# Redesigning a minibinder against a Lactobacillus helix-turn-helix protein

The target was a DNA-binding helix-turn-helix protein from Lactobacillus.

Target sequence: MTVGELLKEYRVKQNKNQKEFSAGIVSQSYYSKVEKNIHRITADDLLLLLTHNAISVKTFFEKLEIDPHQEQVNKVNAIFEEITKANYADNSLAQIKKLRQKLLN

Starting binder: GKTVIPLEPKTFGDAIVSSVVVIDEDKKKSTLYLILAIGDSYPLLYELTANDISDDVVDELKLFGEDAQDKVLEVIKENQ

Backbone model:
């Protein structure tokens, strides 16, 4: 399932047309091309669409297929394994600073 | 409402590493999202949520995002 196909699935479930779902964030013409998998969407625009339409970012990405580059993704994700061992739901400023230092080490 | 603050994305070849800070004023939470785009694939690499929306917290999330982007690209470059 492509990003565009999954976006369409959420839009249809919400009973919204393309203009309503794109909500002035991107042009309706641009959004239509994204749904058809003709045009790639930037990560910034994608997150804005998801948050504006009250779609869980985590749930959306969990439903995507990530097959072509899984080995690269696994190597990159290893960076964050040590950081996430103490998995807190919400972080204070001090905790964010600690996580950032772990990242730089 | 929600405010979305994108950081400058970083690229190497076909890979684009993006960070976005989302400020949720209703829930009083700020979240950093770190995303890798390779071709048509958009794996979410990391999600870091803070329990307030103060300027200090948002600034620290932005710094984390910038450092994380550099680290991700470093790994991608090393595995060329």
């Amino acid at each position: 399932m492509t990003v565009g196909e999954l976006l369409k699935e959420y839009r249809v479930k919400q009973n919204k047309n393309q203009k309503e779902f794109s909500a002035g964030i991107v042009s309706q013409s641009y959004y239509s091309k994204v749904e058809k998998n003709i045009h790639r969407i930037t990560a910034d625009d994608l997150l804005l669409l998801l948050t504006h339409n009250a779609i869980s970012v985590k749930t959306f990405f969990e439903k995507l297929e990530i097959d072509p580059h899984q080995e690269q993704v696994n190597k990159v994700n290893a960076i964050f394994e040590e950081i996430t061992k103490a998995n807190y739901a919400d972080n204070s400023l001090a905790q964010i600073k600690k996580l950032r230092q772990k990242l730089l080490n | 409402g929600k405010t979305v603050i994108p950081l400058e994305p970083k690229t190497f070849g076909d890979a684009i590493v993006s960070s976005v800070v989302v400020i949720d004023e209703d829930k009083k939470k700020s979240t950093l999202y770190l995303i890798l785009a390779i071709g048509d694939s958009y794996p979410l690499l990391y999600e870091l949520t803070a329990n307030d929306i103060s300027d200090d917290v948002v600034d620290e999330l932005k710094l984390f995002g910038e450092d994380a982007q550099d680290k991700v690209l470093e790994v991608i470059k090393e595995n060329q």

All structures and binding effects here were computed, and would need confirming by experiment.

## Step 1

K2P, I38Y and P43L changed a loop lysine that grazed target T51, an isoleucine against target H69 and Q72, and a proline against target V73. The trio was predicted to be advantageous and became the working design. P2 settled against target T51, Y38 hydrogen-bonded to target Q72, and L43 reached target I66 as well as V73. Fuller packing and the new bond may both have helped.

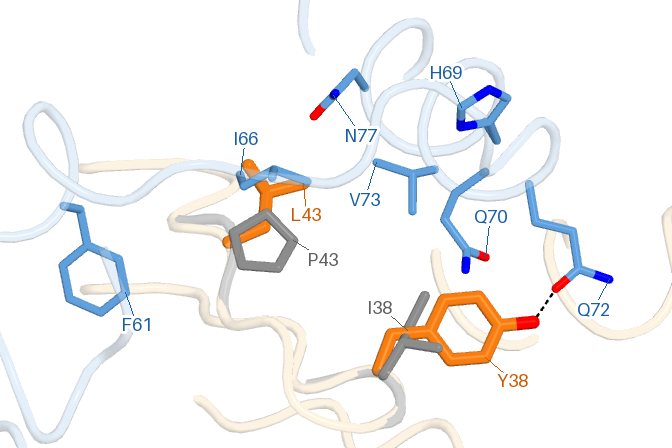
P43L and I38Y near target I66, Q72 and V73, with old side chains gray, new ones orange and target residues blue. Here and below, any dashes link polar atoms that lie close in one sampled model; the text goes by what most predictions agree on, which may be fewer bonds.

## Step 2

P2T, L43V and L48D replaced residues touching target T51, I66/V73 and N91/L99, respectively. A weaker binder was expected, so the working design stood. T2 kept its contact, but V43 lost target I66, and D48 retained only target N91, through a hydrogen bond. Reduced nonpolar contact was a plausible cause.

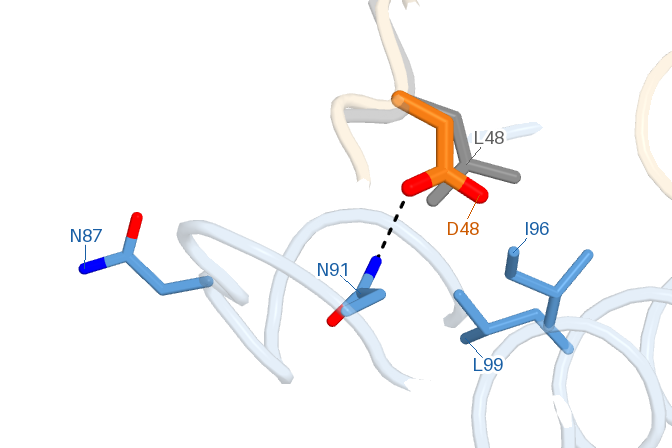
L48D near target N91 and L99.

## Step 3

A15K lengthened a strand residue with no lasting contact, and D56E a helix residue that brushed target L93. Predicted to be highly advantageous, both were kept. K15 hydrogen-bonded to target Q70 and Q72, while E56 rested against target L93. Longer side chains probably bridged gaps, with lysine's amine suiting the glutamine oxygens.

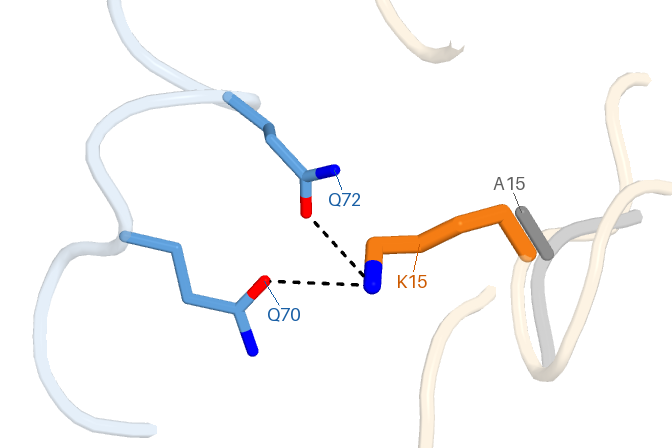
A15K near target Q70 and Q72.

## Step 4

K15A, Y38I and S41N altered the lysine bonded to those glutamines, the tyrosine now against target Q70 and V73, and a serine bonded to target D67's backbone. The set was predicted to be damaging and was dropped. A15 lost contact, while I38 and N41 only skimmed target Q72 and Q70, respectively, suggesting that this polar network mattered.

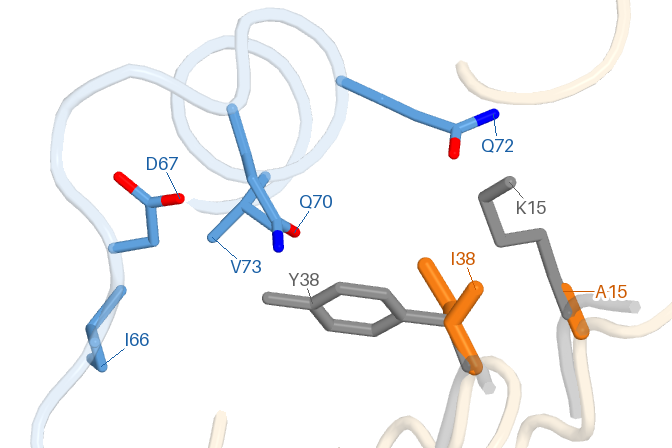
Y38I and K15A near target Q70, Q72 and V73.

## Step 5

Y38I again replaced the tyrosine beside target Q70 and V73, while A50V enlarged an alanine lightly touching target N91 and I96. The pair was expected to give a much weaker binder and was discarded. V50 met target S92 and I96, but I38 lost contact and binder K15 lost both hydrogen bonds. Isoleucine may have lacked tyrosine's reach.

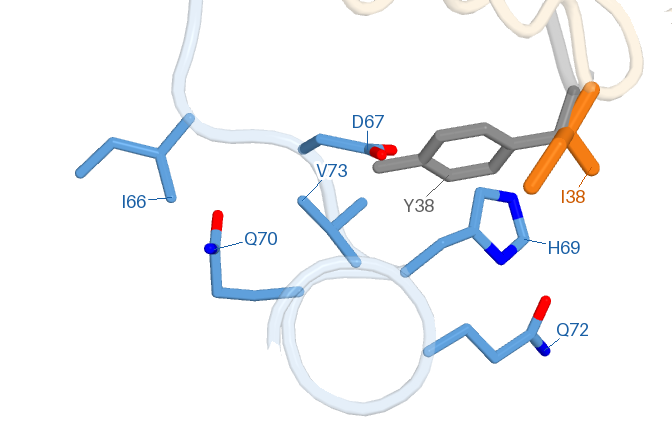
Y38I near target Q70 and V73.

## Step 6

L48Y and A68M enlarged a strand leucine against target N91 and L99 and a helix alanine against target F80. The prediction was severe damage, and neither was kept. Y48 contacted target T84, I96 and L99, and M68 added target L103. Binder K15's distant hydrogen bonds vanished, so the bulk may have shifted the binder.

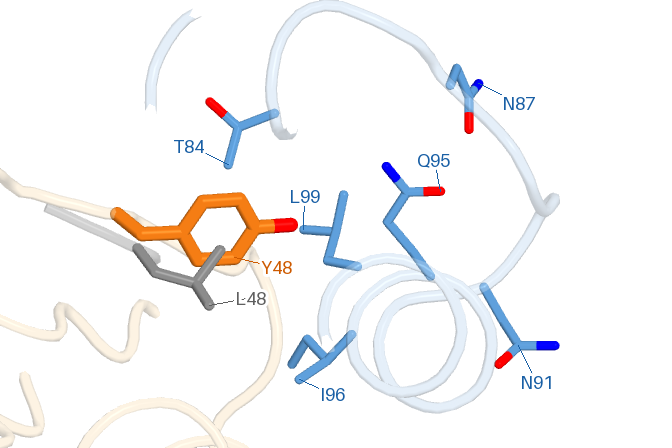
L48Y near target T84, I96 and L99.

## Step 7

S18Q and L36N changed residues that grazed target A43 and V73, respectively. Y46L replaced a ring lying across target F80, I83, T84 and N87 and hydrogen-bonded to the last. Expected to be a far weaker binder, the variant was rejected. All three new residues touched the target only lightly. Branched leucine perhaps fitted tyrosine's site poorly.

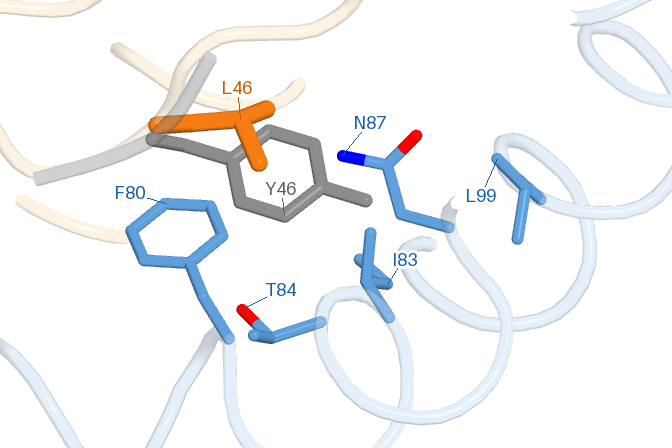
Y46L near target F80, I83, T84 and N87.

## Step 8

Y33I and F64L removed two rings, one against target L47 and V57, the other against target L99, R100 and L103. This was predicted to be very damaging, leaving the working design unchanged. I33 kept only target V57, and L64 touched target I96 and R100. The smaller side chains likely underfilled these leucine-rich patches.

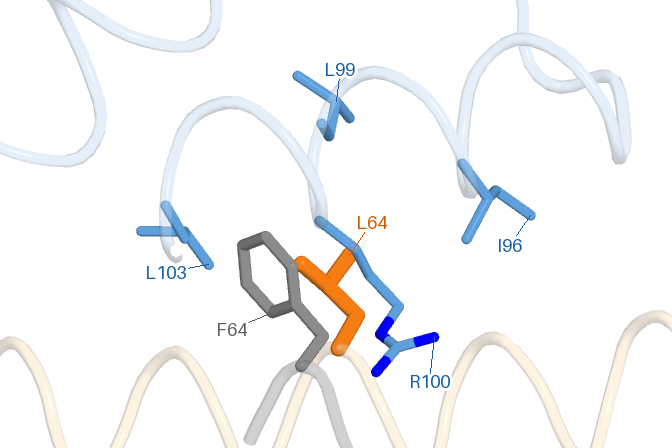
F64L near target I96, L99, R100 and L103.

## Step 9

Y42W and L43I changed a tyrosine touching target V3 and bonded to target I41's backbone, and a leucine by then only brushing target F61, V73 and N77. Both together were predicted to be tolerated, with no clear gain, and were not adopted. W42 lost the hydrogen bond but added target A43, L46 and F61, while I43 met target V73. Extra packing possibly offset the loss.

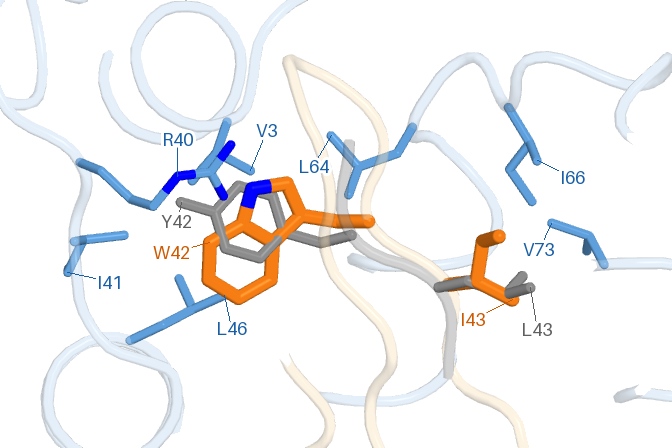
Y42W and L43I near target V3, I41, L46 and V73.

## Step 10

K15S, E47R and E56K replaced the lysine bonded to target Q70 and Q72, a glutamate whose backbone bonded to target N87, and a glutamate against target L93. A much weaker binder was expected, and the set was abandoned. The binder could not be placed reliably, so no contacts could explain the result.

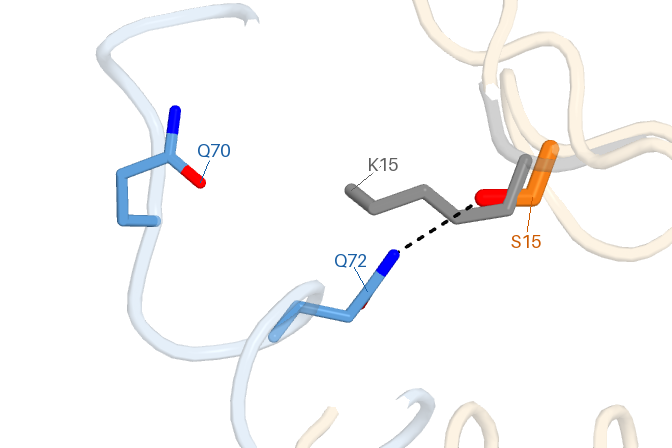
K15S with target Q70 and Q72.

## Step 11

Y38F removed a hydroxyl near target Q70 and V73, F64Y added one near target L99, R100 and L103, and K71E reversed a charge beside target I79 and L103. Together they were predicted to be highly damaging and were dropped. F38 traded target Q70 for Q72, Y64 kept its neighbors, and E71 lost target I79. Binder K15's hydrogen bonds also disappeared, perhaps contributing.

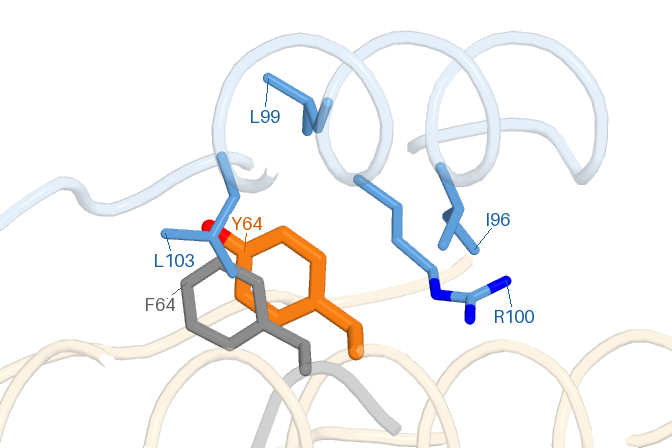
F64Y near target L99, R100 and L103.

## Step 12

Y33F and E56R changed the ring against target L47 and V57 and the glutamate against target L93. The pair was predicted to be tolerated without improvement, so the working design remained. F33 kept both contacts, and R56 only skimmed target L93. Position 33's hydroxyl appeared dispensable on this nonpolar surface.

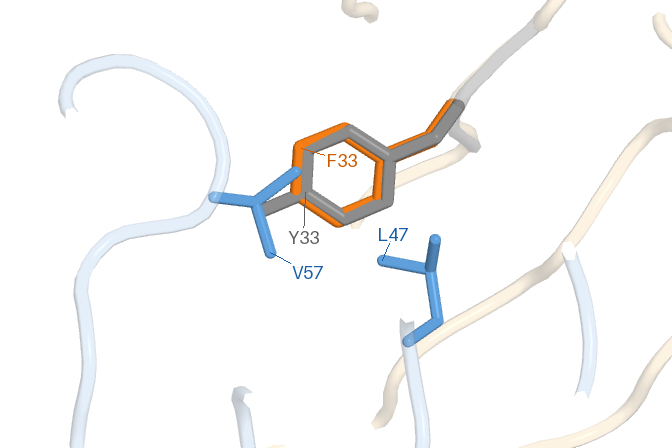
Y33F near target L47 and V57.

## Step 13

Y46W enlarged the ring spanning target F80, I83, T84 and N87, and K71Q neutralized the lysine beside target I79 and L103. This variant was expected to be a far weaker binder and was set aside. Q71 gained a bond to target L103's backbone, but W46 lost target N87 and binder K15's hydrogen bonds broke. The rigid indole may have displaced the binder.

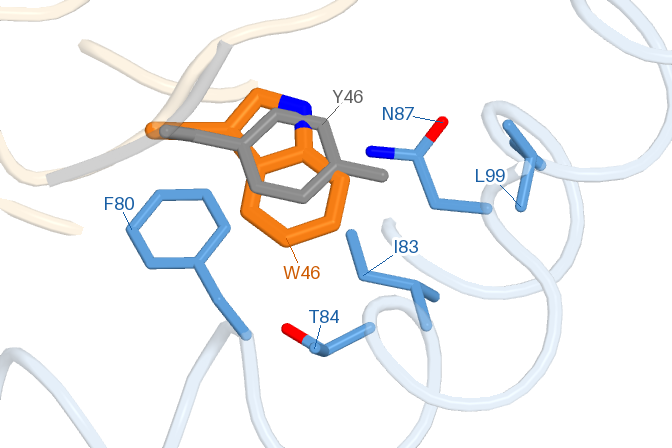
Y46W near target F80, I83, T84 and N87.

## Step 14

E25K changed a loop residue with no lasting contact, and Y46M replaced the same tyrosine over target F80, I83, T84 and N87. A stronger binder was expected, and this became the working design. K25 stayed clear of the target, while M46 retained target F80 and I83. Nearby, binder L45, E47 and L48 gained contacts with target N77, T84 and N87, respectively. Flexible, unbranched methionine perhaps let the strand settle as leucine and tryptophan had not, although the charge change could have contributed.

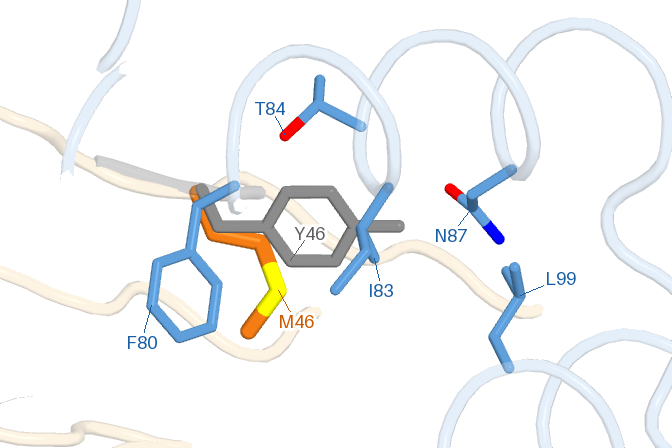
Y46M near target F80, I83, T84 and N87.

## Step 15

K15V replaced the lysine bonded to target Q70 and touching Q72, and E47P a residue whose backbone now bonded to target T84. Severe damage was predicted, and both were discarded. V15 lost contact, and P47 touched target Y88 without the backbone bond. Valine cannot donate a side-chain hydrogen bond, and proline lacks a backbone NH, so either could have been responsible.

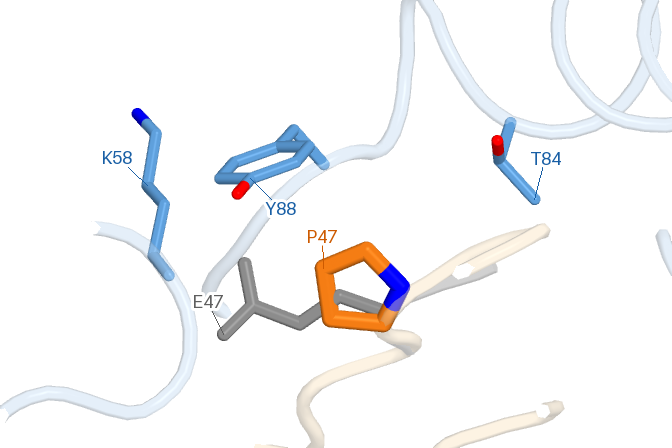
E47P near target T84 and Y88.

## Step 16

Y38E and N51S replaced the tyrosine against target V73 and a loop asparagine bonded to target N91. The pair was rejected, being predicted to be very damaging. S51 bonded to target N91's backbone and touched target D90, but E38 merely grazed target Q70. Glutamate was probably a poor substitute for a ring beside valine.

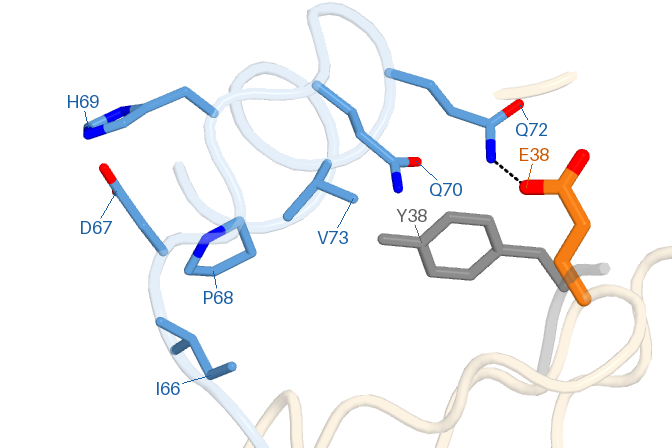
Y38E near target Q70 and V73.

## Step 17

V20F enlarged a strand valine against target L47, and Y38I replaced the tyrosine against target V73. The result was expected to be a much weaker binder and was not kept. F20 added target A43 and D44, but binder Y33 and I35 lost target L47 and A43, respectively, suggesting crowding. I38 hardly reached target V73.

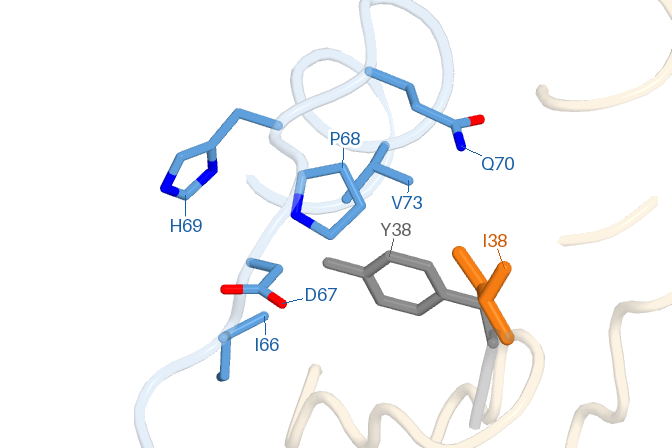
Y38I near target Q70 and V73.

## Step 18

L44F enlarged a leucine against target F61, and E47R reversed the charge of the residue backbone-bonded to target T84. Predicted to be strongly damaging, neither was retained. F44 gained no partners, R47's backbone bonded to target N87 instead, and binder K15 lost both glutamines. The binder may have shifted, though the contacts did not show why.

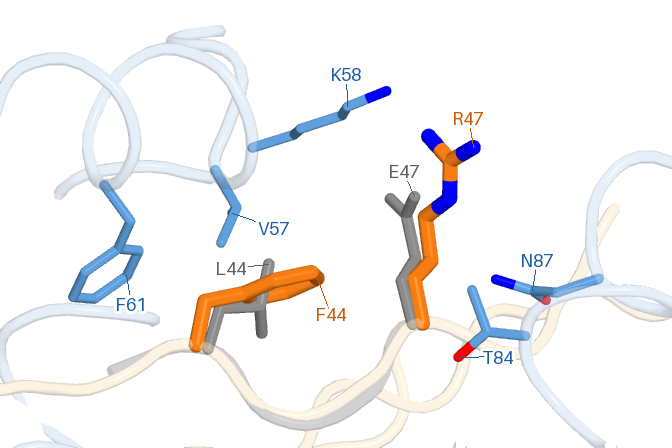
L44F and E47R near target F61, T84 and N87.

## Step 19

V4I lengthened a valine against target L48 and T51, and D67F replaced a helix aspartate that salt-bridged target R100 and touched L104. A far weaker binder was expected, so the working design stood. I4 exchanged target T51 for L47. F67 kept both neighbors but could not pair with the arginine's charge, a likely cost.

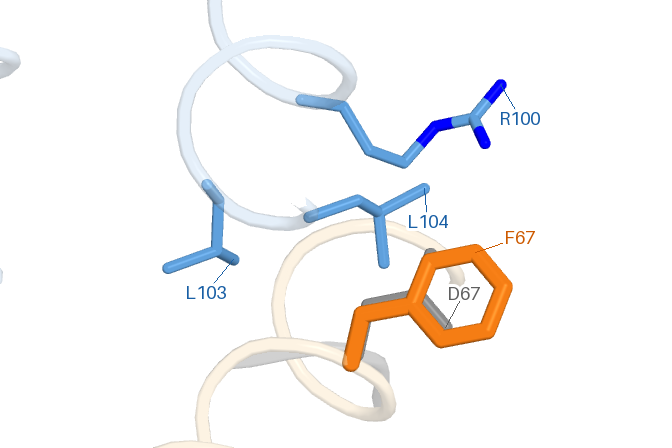
D67F near target R100 and L104.

## The final design

The best design came from step 14 and was expected to be a much stronger binder than the start. It carried K2P, A15K, E25K, I38Y, P43L, Y46M and D56E.

Final binder: GPTVIPLEPKTFGDKIVSSVVVIDKDKKKSTLYLILAYGDSYLLLMELTANDISDEVVDELKLFGEDAQDKVLEVIKENQ

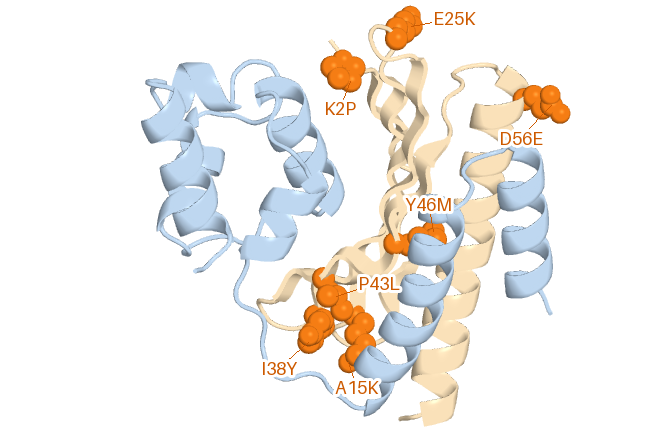
The final complex, with target pale blue, binder pale orange and changed side chains as orange spheres.

## What the target wants from a binder

Because mutations came in groups, preferences at single positions remained inferences. The predictions favored nonpolar coverage: binder V20, I35 and a ring at 33 over target L47, L44 against target F61, M46 against target F80 and I83, and F64 among target I96, L99 and L103. Binder position 42 accepted either tyrosine or tryptophan.

Around these patches, they favored binder K15 reaching target Q70 and Q72, Y38 beside target V73, and acidic side chains at 56, 60 and 67 facing target K97 and R100.

The changes to avoid were shortening binder K15, replacing Y38 or F64, putting leucine or tryptophan at 46, placing proline at 47, and removing D67's charge. Added bulk at binder positions 20, 44, 48 or 68 also accompanied predicted losses, even when it created new contacts.